# A nanobody against the helical face of Alba

## The starting interface

The starting design was a nanobody modelled against two helices of Alba, a DNA/RNA-binding protein from Methanococcus maripaludis. All structures and binding effects were computed, so experiments might show something different.

Target sequence: MDNIVYVGNKGVMNYVLAVITQFNSENAQEVIVKARGKAISRAVDVEEMVTKRFMPEVKIKEINLGTDHIQGEDGKSINVSTIEIILFK

Starting nanobody: EVQLVESGGGLVQPGGSLRLSCAASGFTFSNSVMSWVRQAPGKGLEWVATILGKGGVTDYVDSVKGRFTISRDNAKKSLYLQMNSLRAEDTAVYYCAKHSAKEPGVGSRGQGTLVTVSS

Predicted structure:
């Protein structure tokens, strides 16, 4: 099973608790936090809550930035910024 | 099947104390991340406190820090919330919640227990 948490528009704690559960209850060694567009700020908040408050032993292994090219309703390509934050312990 | 049953709510004066309990069954309690969440009248759900399955690591929403203490007894499969120095703003239905790695959100929760802080 992939250890990926996709950050959407829910409150930040919803995603923090999912990440923490993977590390704590599922014994994951690595969890990837992914987000696009406006959710990128929330993904960074998720990460900081995990690494600074709940699980200081969890570190950032890698941060990947990118662009997704998606089609809008009219068929035109829309470019959306992306982030992938790889957390490990 | 996951079952969570909250108890211990009631009517209390400002400055008073209550201890909430949650009886858990249907899952491996000792390794589960558990939270208390609350819903004030006419408001959405607010995260209150979380306790990890190992190590006893806890964290709280800022408005309750220093007043509330989350704890667990893994042998009794029970979660607790000690609430001291209660304020009118703490009035809410309090829910015990089990979190899942597979779906972000509150997860499984019980029916809740009402806490009313009023003169």
């Amino acid at each position: 099973m992939d250890n990926i948490v996709y950050v959407g528009n829910k409150g930040v704690m919803n995603y923090v608790l999912a990440v923490i559960t993977q590390f704590n209850s599922e014994n994951a060694q690595e969890v990837i936090v992914k987000a696009r567009g406006k959710a990128i700020s929330r993904a960074v908040d998720v990460e900081e809550m995990v690494t600074k408050r709940f699980m200081p032993e969890v570190k950032i292994k890698e941060i990947n930035l990118g662009t997704d090219h998606i089609q809008g309703e009219d068929g035109k390509s829309i470019n959306v910024s992306t982030i992938e934050i790889i957390l490990f312990k | 099947e996951v079952q969570l049953v909250e108890s211990g709510g009631g009517l209390v004066q400002p400055g008073g104390s209550l201890r909430l309990s949650c009886a858990a069954s249907g899952f491996t309690f000792s390794n589960s991340v558990m939270s208390w969440v609350r819903q004030a009248p006419g408001k959405g759900l607010e995260w209150v406190a979380t306790i990890l399955g190992k190590g006893g690591v806890t964290d709280y929403v800022d408005s309750v820090k220093g007043r509330f203490t989350i704890s667990r007894d893994n042998a009794k499969k029970s979660l607790y919330l000690q609430m001291n120095s209660l304020r009118a703003e703490d009035t809410a239905v309090y829910y015990c919640a089990k979190h899942s790695a597979k779906e972000p959100g509150v997860g499984s929760r019980g029916q809740g227990t009402l806490v009313t802080v009023s003169s």

Numbering runs sequentially along each chain, without an antibody scheme. Residues belong to the binder unless assigned to the target.

V33, T50, L52 and H99, from the three binding loops (CDR1 to CDR3), covered a largely nonpolar patch around target L17, I20, T21 and F54. Framework W47 rested on target M13, and D59 formed a salt bridge with target R53. In CDR3, A101 lay against target T21 and Q22, and P104 against target N14, Y15 and A18. Each trial modified the best design so far, called the template.

## The central patch and its rim

In trial 1, V33→M with D59→Q was predicted to reduce affinity greatly compared with the template. V33 had fitted against target I20, T21 and N24, and D59 had paired with target R53, but the mutant could not be placed reliably. A longer side chain may have crowded the helix, or neutral glutamine may have weakened the pairing; the trial did not separate these possibilities.

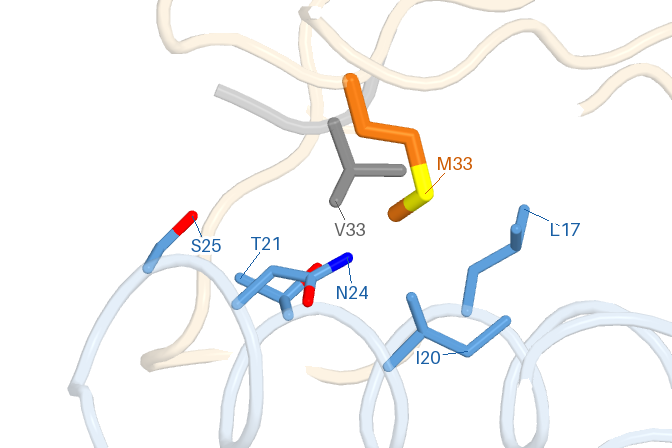
V33→M beside target I20, T21 and N24, with the old side chain gray, the new one orange and target residues blue. Dashes in these pictures mark polar contacts in a single prediction; only those that persist from model to model count as bonds in the text.

With H99→Y and G105→N in trial 2, the binder was expected to bind far less tightly. H99 had rested on target L17, while G105 had grazed target K10 and N14. No dependable pose emerged. Both mutations added bulk, so a lack of room was one plausible cause.

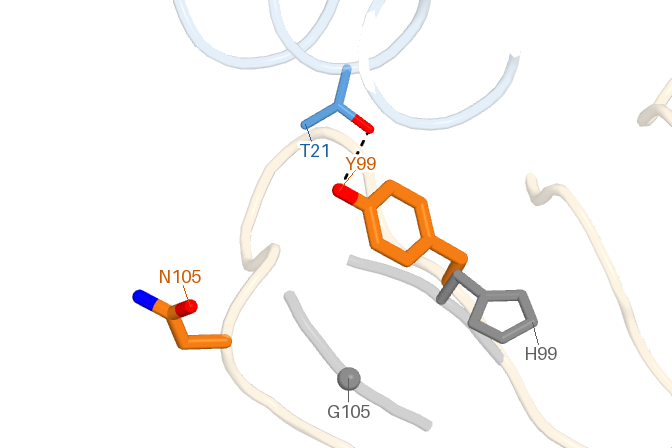
H99→Y and G105→N near target T21, with the old binder laid onto the new pose.

With N31→K in trial 3, the modelled hold on the target probably loosened. The hydrogen bond to target S25 survived, as it used the binder's backbone. Elsewhere, D62 gained a salt bridge to target R53, while L52 lost contact with target F54 and A101 with target T21, losses that may have outweighed the gain.

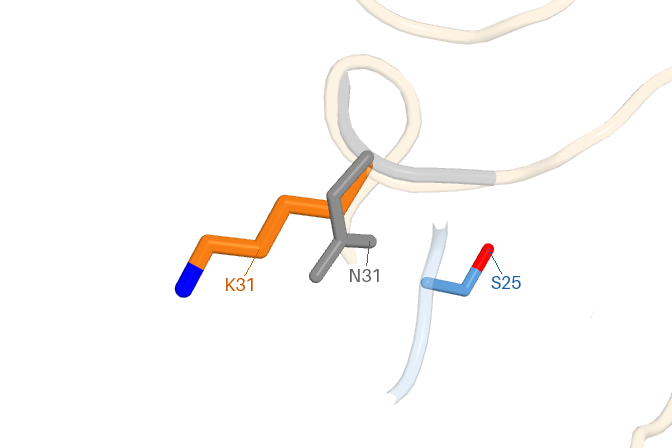
N31→K beside target S25.

Trial 4 combined N31→K with K102→G and was predicted to reduce affinity. K31 again kept the backbone bond to target S25. K102 had lacked a steady partner, and glycine only brushed target A18 and Q22. T58 met target F54, D62 paired with target R53, and G105 bonded to target N14. However, L52 and V57 left target F54, and G53 lost its backbone bond to target N24, suggesting a poorer seating of CDR2.

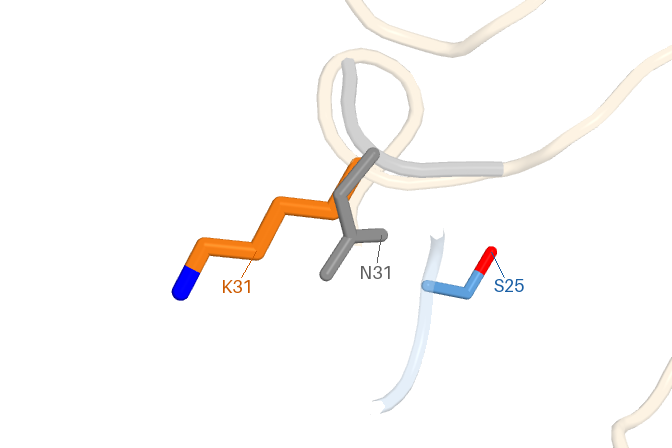
The N31→K site of the double mutant, with target S25.

With V57→T and S100→D in trial 5, the binder was expected to bind more tightly, and this design became the template. Threonine, similar in size to valine but more polar, touched target F54 more lightly, and L52 lost contact with that ring. D100, like the serine before it, only skimmed target A18 and T21. These contacts did not explain the gain, and neither mutation could be credited alone.

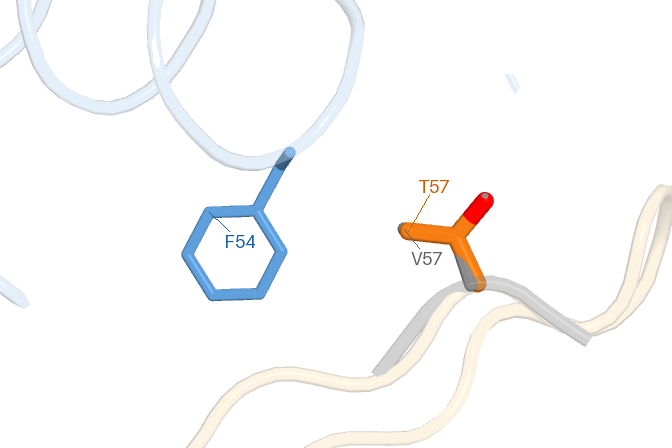
V57→T beside target F54.

## The CDR3 tip and contacts in CDR1 and CDR2

With K54→S, A101→Q and P104→W in trial 6, the predicted hold loosened sharply. In the template, the K54 backbone bonded to target N24, and A101 lay against target T21, Q22 and E26. P104 sat among target N14, Y15 and A18, with a backbone bond to target K10. The mutant had no reliable placement, possibly because the enlarged CDR3 side chains no longer fitted.

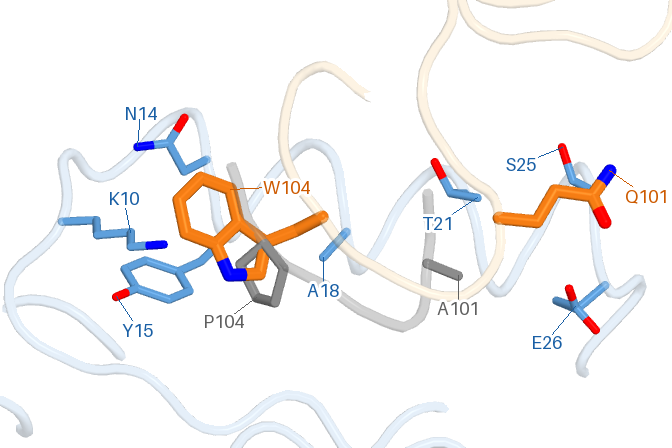
P104→W and A101→Q, with target K10, N14, Y15, A18, T21 and E26.

In trial 7, N31→K on the updated template was predicted to leave affinity about the same. The backbone bond to target S25 persisted, although V33 lost contact with target T21 and Y60 lost a backbone bond to target R53. Lysine again found no partner for its charge and was not kept.

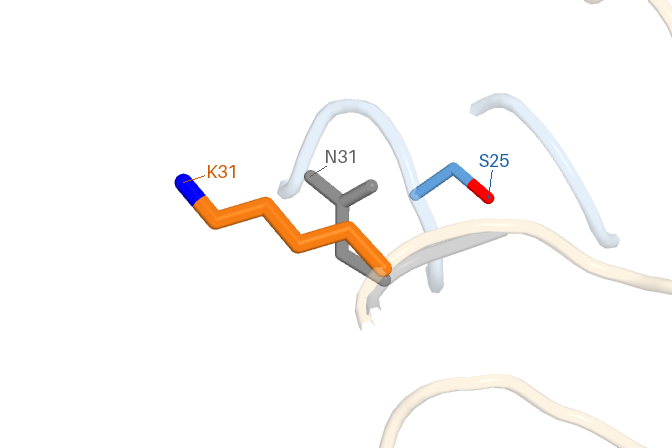
N31→K shown with target S25.

With D59→T, A101→S and P104→Y in trial 8, the binder was expected to bind about as tightly, and the template stayed. T59 touched target R53 and F54 without the salt bridge, while K65 no longer sat near the like charge of target R53. S101 kept contact with target Q22 and hydrogen-bonded to target E26. Y104 lay against target V5, K10, Y15 and A18, retained the backbone bond to target K10, and bonded to the backbone of target Y6. These additions may have offset the missing salt bridge and the lost contacts of V33 with target T21 and L52 with target I20.

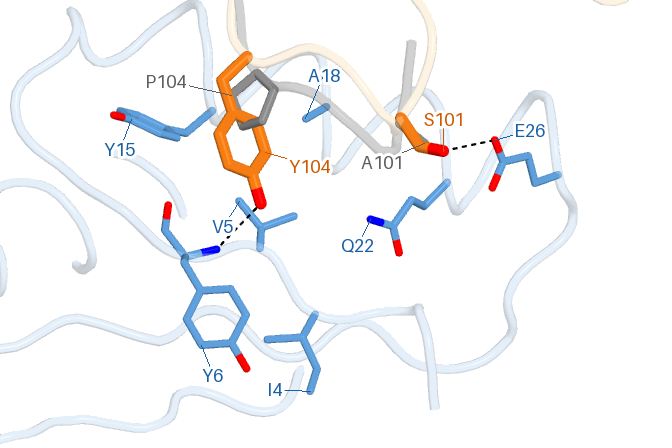
P104→Y and A101→S, with target V5, Y6, Y15, A18, Q22 and E26.

With L52→R and P104→V in trial 9, the computed hold became much looser. L52 had contacted target I20 and N24, and P104 had occupied its site beside target Y15; no trustworthy pose showed their replacements. Arginine may have brought charge into a nonpolar patch, while valine lacked the ring by which proline restrains a loop.

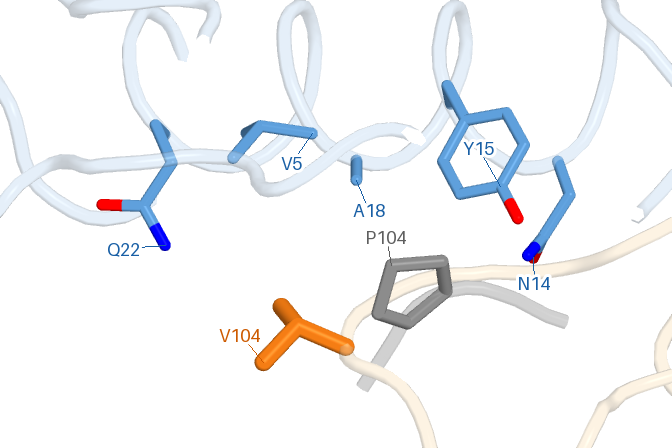
P104→V among target V5, N14, Y15, A18 and Q22.

## The CDR2 turn and the CDR3 backbone

Trial 10 introduced G55→K, K102→G and V106→P, which together were predicted to enhance affinity slightly and were carried forward. K55 formed a salt bridge with target E57, where glycine had made no steady contact. G102, replacing an unengaged lysine, made backbone hydrogen bonds to target Q22 and the backbone of target A18. P106, like valine, only grazed target N14. Glycine's flexibility may have let CDR3 approach the helix, but the same glycine had not made these bonds in trial 4, so its surroundings probably mattered.

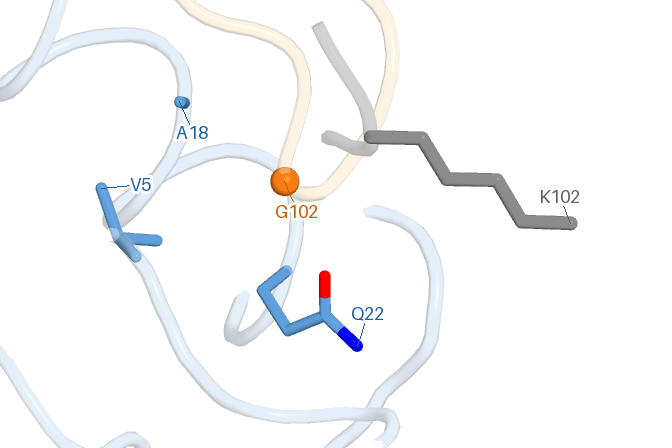
K102→G beside target V5, A18 and Q22.

With S32→N, K54→L and A101→T in trial 11, the binder was expected to bind far less tightly. Positions 32 and 54 both lost their light contact with target N24. T101 gained a hydrogen bond to target E26 but left target T21, as did V33. T57 also parted from target F54, and K55 from target E57. New backbone bonds from V33 to target S25 and G105 to target N14 apparently did not compensate for the poorer packing.

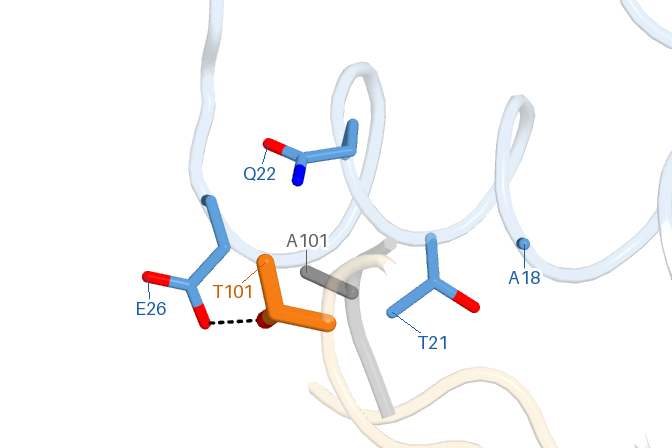
A101→T among target A18, T21, Q22 and E26.

With A101→T and G102→Q in trial 12, the modelled hold loosened. T101 kept alanine's contacts and hydrogen-bonded to target E26, but Q102 lost glycine's backbone bonds to target A18 and Q22. The contacts of T57 with target F54 and K55 with target E57 also disappeared. New salt bridges, from D62 to target R53 and E103 to target K10, did not rescue the design. Loss of the close backbone approach was a plausible cause, although neither mutation was tested alone.

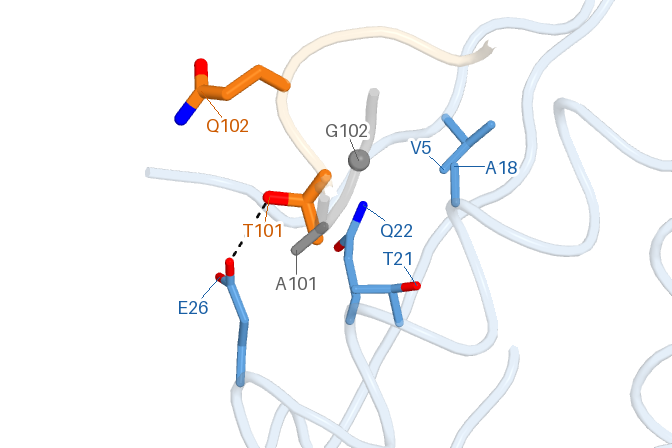
A101→T and G102→Q, with target V5, A18, T21, Q22 and E26.

In trial 13, P104→H alone was predicted to reduce affinity greatly. Proline had nestled against target N14, Y15 and A18, whereas the histidine variant could not be positioned with confidence. Size alone seemed an unlikely explanation, because tyrosine had been tolerated alongside other mutations in trial 8. Histidine may have given up proline's shape without supplying tyrosine's compensating contacts.

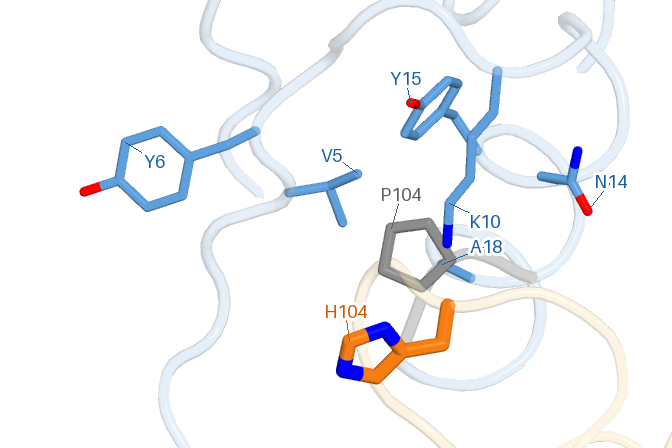
P104→H among target V5, Y6, K10, N14, Y15 and A18.

With K55→G in trial 14, the binder was expected to bind more tightly, and this reversion was kept. It removed the salt bridge to target E57, and glycine made no steady contact in its place, so the contacts did not account for the gain. Glycine may have suited the CDR2 turn better, and exposed salt bridges often contribute little. The result suggested that the gain in trial 10 had come from K102→G, V106→P or both.

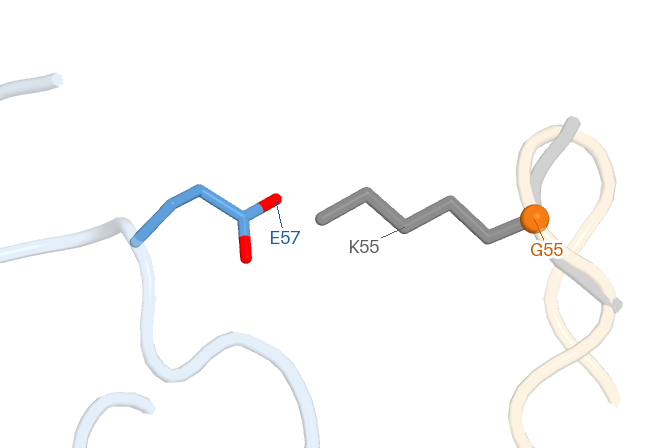
K55→G beside target E57.

## The whole interface

The design from trial 14 was the best overall, carrying V57→T, S100→D, K102→G and V106→P. Its interface was modelled with confidence, and it was predicted to bind far better than the starting nanobody.

Final nanobody: EVQLVESGGGLVQPGGSLRLSCAASGFTFSNSVMSWVRQAPGKGLEWVATILGKGGTTDYVDSVKGRFTISRDNAKKSLYLQMNSLRAEDTAVYYCAKHDAGEPGPGSRGQGTLVTVSS

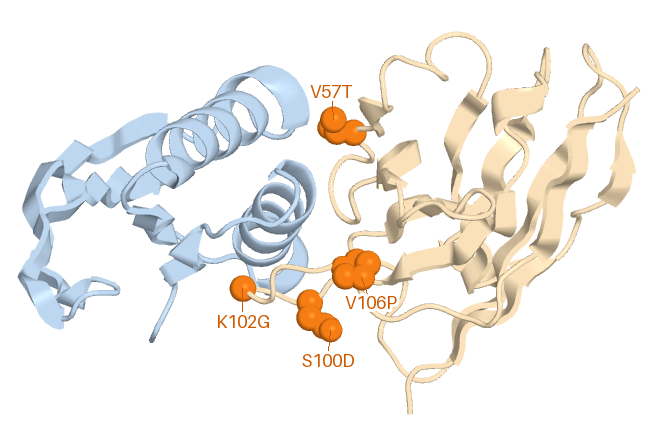
The final complex, with the target pale blue, the binder pale orange and side chains that differ from the start as orange spheres.

The predictions favored a binder that covered target M13, L17, I20, T21 and F54 with nonpolar or moderately polar side chains, supplied here by V33, W47, T50, L52, T57 and H99. Backbone hydrogen bonds bordered this patch, from N31 to target S25, G53 and K54 to target N24, and G102 to target A18 and Q22. Acidic D59 complemented target R53, although threonine was tolerated there in one combination.

In CDR3, the favored pattern was a small residue at 101, glycine at 102 and proline at 104, where tyrosine was the only replacement seen in a design that held level. Glycine was preferred over lysine at 55, while T57, D100, G102 and P106 were supported only in combinations. The predictions argued against histidine at 104 and, less directly, against added bulk at 33, 99, 101 or 105 and positive charge at 52. An extra salt bridge or side-chain hydrogen bond was not by itself a sign of better predicted binding.